# Substitutions in a minibinder against a DeoR/GlpR family regulator

The target was a DeoR/GlpR family DNA-binding transcription regulator from Clostridium beijerinckii, possibly a single domain of it.

Target sequence: MGKYAAKYVSTNQACFFDVSTTIEALCQCVEDDISIYTHSLDNMEILAEKNCDVHLLGGKLQRKNRFLYGSGTINQIEDIHFDIAFLGAAAISEDGIYVVDFEDSYIKRKVAERSTFVCVIADGEKFFNSSTFKAISFDRIDLLITTKEPPENIEKRMKDSGTVIEIV

Starting sequence of the 81-residue binder: HELTEEEKVDIRAKRSILTILMRKVNRIRREEIVDYDELVHINKFLRATKVKNPALIAYRQEIFDLIRELFARHGRQRRAQ

The site included the target's helical residues Y4, K7 and Y8, strand residues F117, V164 and E166, and loop residues H81, D83, T116, D142 and G162. Binder helix 1 ran from target K7 toward D142 and G162, while helix 2 lay against target H81, D83, T116 and F117.

All structures and outcomes here came from computation, not from experiment. Each trial altered the best design so far, called the template, and was compared with it.

## I42L

Placed in the template, I42L shifted predicted binding sharply for the worse. Binder I42, in helix 2, had only grazed target T116, yet the leucine variant could not be positioned on the target with confidence. So marginal a contact does not explain the loss, although moving the side chain's branch point may have disturbed the helix's packing.

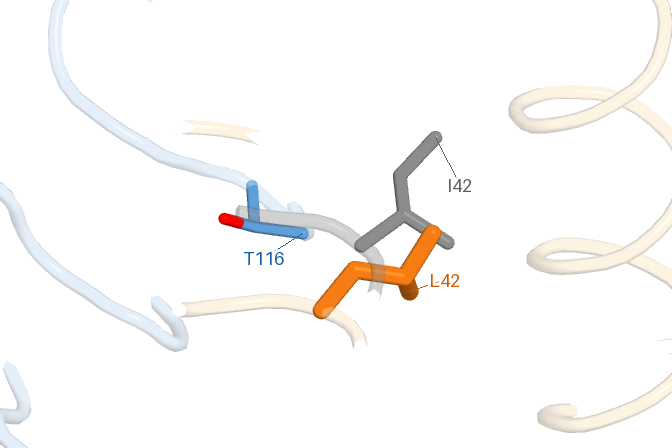
I42L is shown near target T116, with the old side chain gray, the new one orange and target residues blue. Here and below, any dashes link polar atoms that lie close in one sampled model; the text goes by what most predictions agree on, which may be fewer bonds.

## K50Q

The verdict on K50Q was neutral for predicted binding. Lysine at this binder loop position had brushed target T11, and glutamine brushed target S10 instead. Neither was closely engaged, suggesting that the positive charge contributed little. The template kept K50.

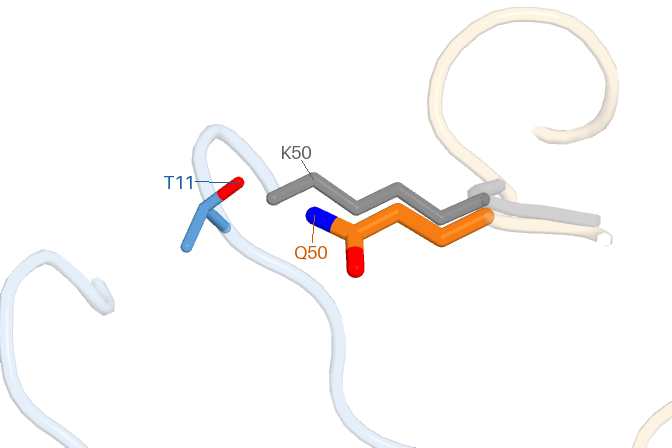
K50Q is shown near target T11.

## K24N

The K24N variant was expected to bind less tightly than the template. Binder K24, in helix 1, had formed a hydrogen bond to the backbone of target T116 and a salt bridge with target D142. Asparagine, shorter and uncharged, made only glancing contact with D142. A new salt bridge from binder R12 to target E166, and packing of binder A48 on target Q13, evidently did not compensate.

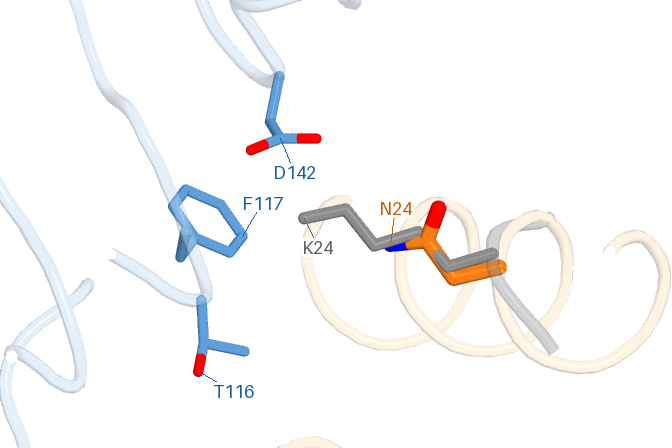
K24N is shown with target T116, F117 and D142.

## H41R

With H41R, the modelled binding improved. Histidine in binder helix 2 had packed against target H81 and hydrogen-bonded to it, and arginine did the same. Its longer, more flexible side chain may have allowed better geometry, but the contacts alone do not account for the gain. The H41R variant became the template.

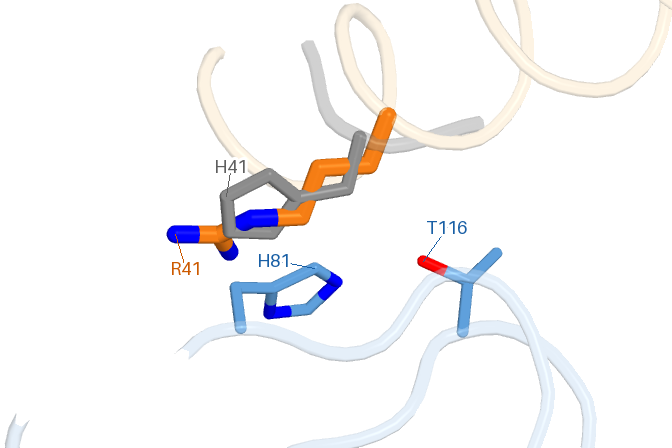
H41R is shown with target H81 and T116.

## A13W

Introducing A13W moved predicted binding in an unfavorable direction. Binder A13, in helix 1, had rested against target Y8, and tryptophan packed on both K7 and Y8. However, binder E6 lost its salt bridge with target K7, and binder A48 lost its backbone hydrogen bond to target S10. The bulky ring probably displaced the binder where alanine had allowed a close approach.

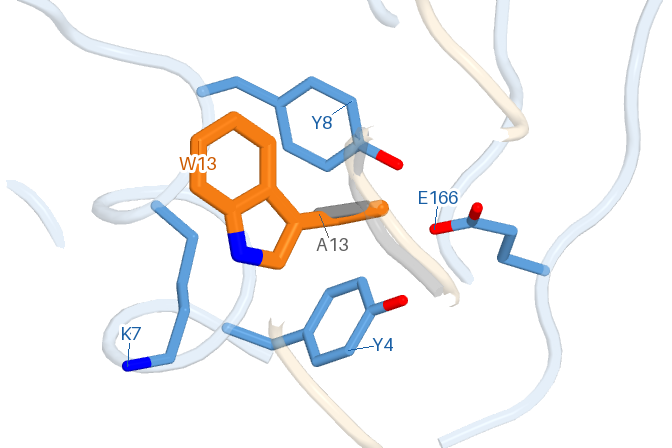
A13W is shown with target Y4, K7, Y8 and E166.

## K50E

K50E was predicted to be neutral for binding. The binder loop lost its faint contact with target T11, and glutamate found no lasting partner. Since positive, uncharged and negative side chains fared alike, position 50 appeared to lie outside the working interface. The template was unchanged.

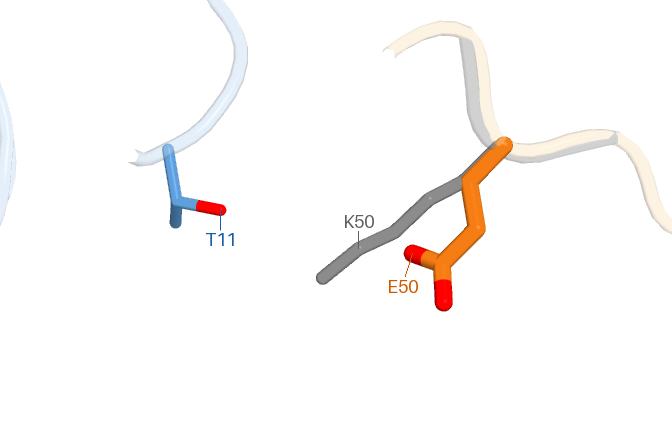
K50E is shown near target T11.

## K24S

The K24S variant was expected to bind far less tightly than the template. Serine made no stable contact with the target, giving up both the hydrogen bond to the T116 backbone and the salt bridge with D142. Shorter even than asparagine, it supported the inference that this position needed lysine's reach, and probably its charge.

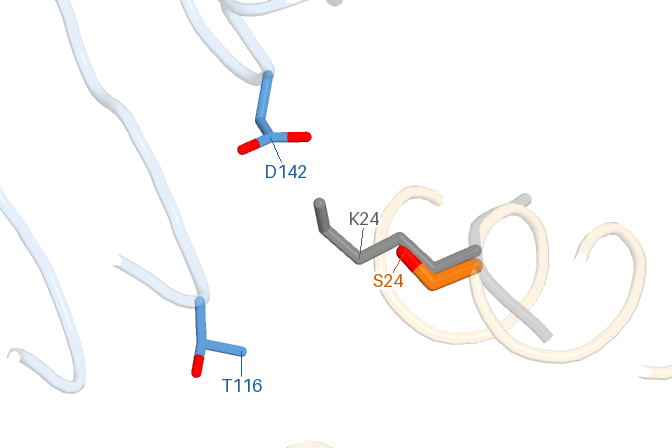
K24S is shown with target T116 and D142.

## R12W

Making R12W left the modelled binding essentially untouched. In this template, R12 of binder helix 1 had packed on target Y4 and E166, hydrogen-bonding to the former and forming a salt bridge with the latter. Tryptophan only skimmed target Y4, Y8 and E166. The contacts leave the tolerance unexplained, though exposed polar interactions often add little because water competes for them. R12 was retained.

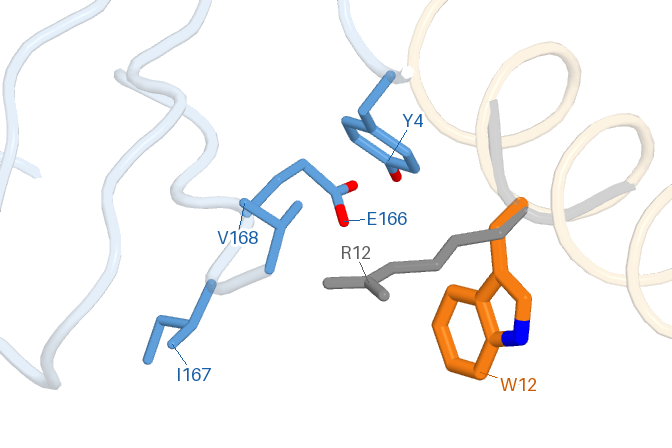
R12W is shown with target Y4, E166, I167 and V168.

## S16V

In the template, S16V produced a large favorable shift in predicted binding. Serine in binder helix 1 had packed on target Y8 and hydrogen-bonded to target E166. Valine gave up that bond but packed on target Y8, L143 and E166. Binder A13 also gained packing on target Y4, while binder R12 stopped packing on E166.

Burying nonpolar surface between a tyrosine ring and a leucine was probably worth more than the hydroxyl's hydrogen bond. The template now carried H41R/S16V.

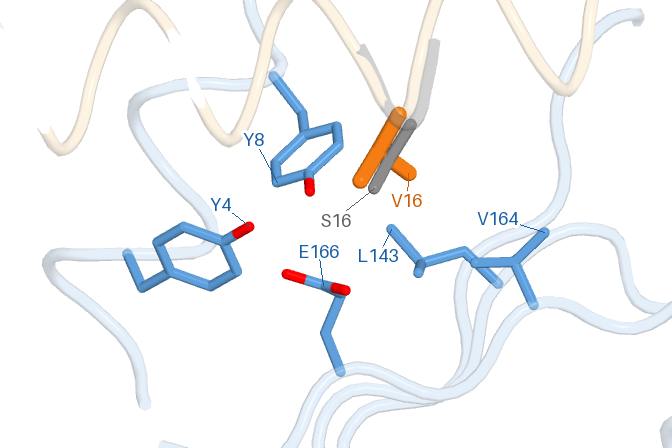
S16V is shown with target Y4, Y8, L143, V164 and E166.

## K44E

The computed verdict on K44E was neutral for binding. Binder K44, in helix 2, had formed a salt bridge with target D83, whereas glutamate had no persistent target contact. It may have turned toward solvent and avoided repulsion. Unlike the lysine at position 24, this one appeared dispensable, although the template kept it.

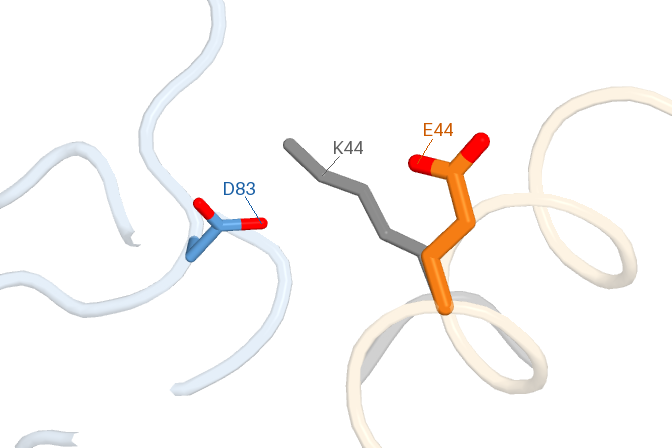
K44E is shown with target D83.

## F45I

The F45I variant was predicted to bind more weakly than the template. Binder F45, in helix 2, had packed on target D83 and F117. Isoleucine packed on D83 and T116 but no longer on F117, suggesting that the aromatic ring's reach mattered. Binder K44 gained packing on target D83, but binder R41 lost its hydrogen bond to target H81, and binder A13 its packing on target Y4.

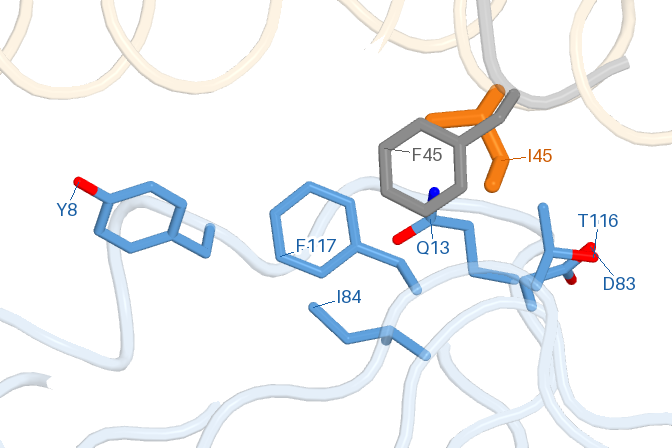
F45I is shown with target Y8, Q13, D83, I84, T116 and F117.

## R23L

With R23L, the modelled binding was compromised. Binder R23, in helix 1, had lain against target G162 and donated a hydrogen bond to its backbone. Leucine's side chain, which cannot form that bond, made only slight contact with target G162 and V164. This loop probably favored a long donor.

Elsewhere, binder R12 gained a hydrogen bond to target Y4 and binder F45 gained packing on target T116, while binder A13 lost its packing on Y4.

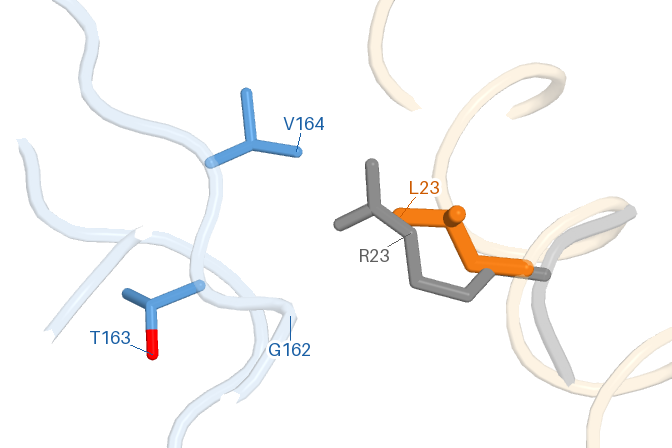
R23L is shown with target G162, T163 and V164.

## E6P

E6P left predicted binding about where it had been. Binder E6 had formed a salt bridge with target K7, and proline kept no regular contact. The bridge evidently added little. Proline usually disrupts helices, but it is often tolerated near their beginning, where this residue sat in helix 1. The template kept E6.

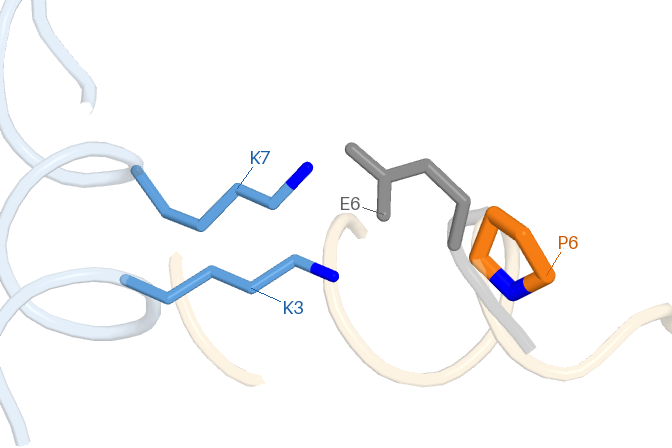
E6P is shown with target K3 and K7.

## F45S

F45S was computed to be strongly destabilizing for binding. Serine lost the packing on target D83 and F117 and scarcely reached target T116. Binder V16 gained packing on target V164, but binder R12 lost a hydrogen bond to the backbone of target I167, and binder A13 its packing on target Y4. The decline from phenylalanine through isoleucine to serine suggested a need for a large nonpolar side chain.

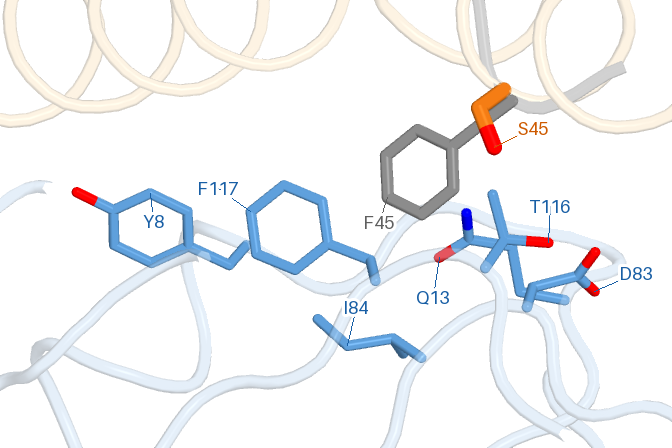
F45S is shown with target Y8, Q13, D83, I84, T116 and F117.

## I20N

The I20N variant was expected to bind much less tightly than the template. Binder I20, in helix 1, had packed on target F117, D142 and V164. Asparagine still packed on F117 and D142 and added a hydrogen bond to D142, but lost V164. Burying a polar amide in this largely nonpolar patch probably cost more than the bond returned.

Binder V16 and F45 gained packing on target V164 and T116, respectively. However, binder R12 and A13 stopped packing on target Y4, and R12 lost its hydrogen bond to the target I167 backbone.

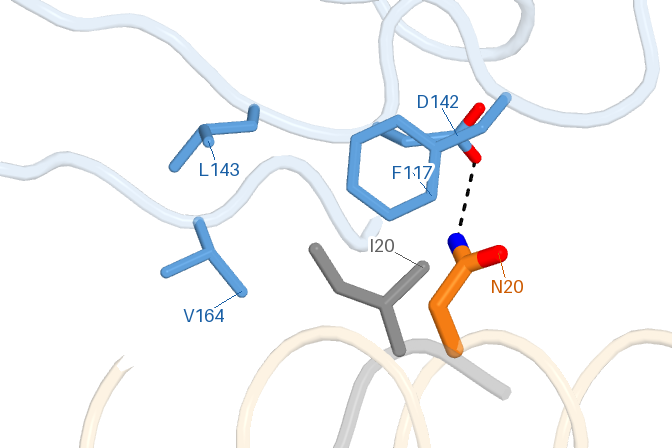
I20N is shown with target F117, D142, L143 and V164.

## The final design

The best design carried H41R/S16V. It was predicted to bind far better than the starting design, with a confidently modelled interface.

Final sequence: HELTEEEKVDIRAKRVILTILMRKVNRIRREEIVDYDELVRINKFLRATKVKNPALIAYRQEIFDLIRELFARHGRQRRAQ

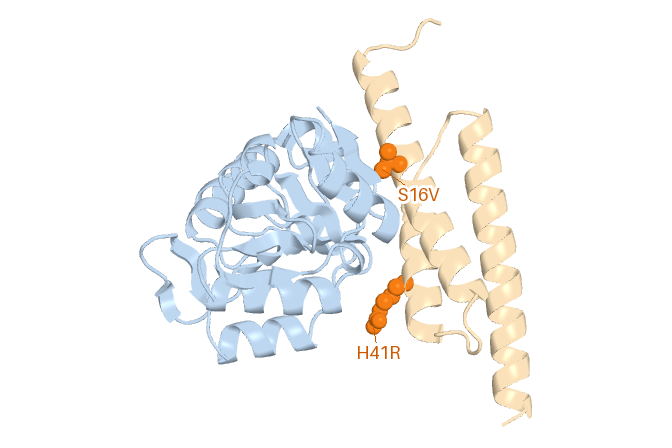
The final complex is shown with the target pale blue, the binder pale orange and the side chains changed by H41R/S16V as orange spheres.

## What this target wants from a binder

The predictions favored a nonpolar center: binder V16 against target Y8 and L143, binder I20 against target F117 and V164, and the aromatic ring of binder F45 against target D83 and F117. Small or polar residues at these positions fared much worse, even when they formed a hydrogen bond.

Around that center, the predictions favored long, basic side chains. Binder K24 reached target D142 and the T116 backbone, and binder R23 reached the target G162 backbone. Arginine was preferred to histidine at binder position 41, beside target H81, despite the nearby like charge of target R114.

Binder positions 6, 12, 44 and 50 tolerated the substitutions tried, so a salt bridge alone did not mark a residue as essential. Beyond preserving the center, the predictions argued against tryptophan at binder position 13, shorter uncharged residues at 23 and 24, and leucine in place of I42.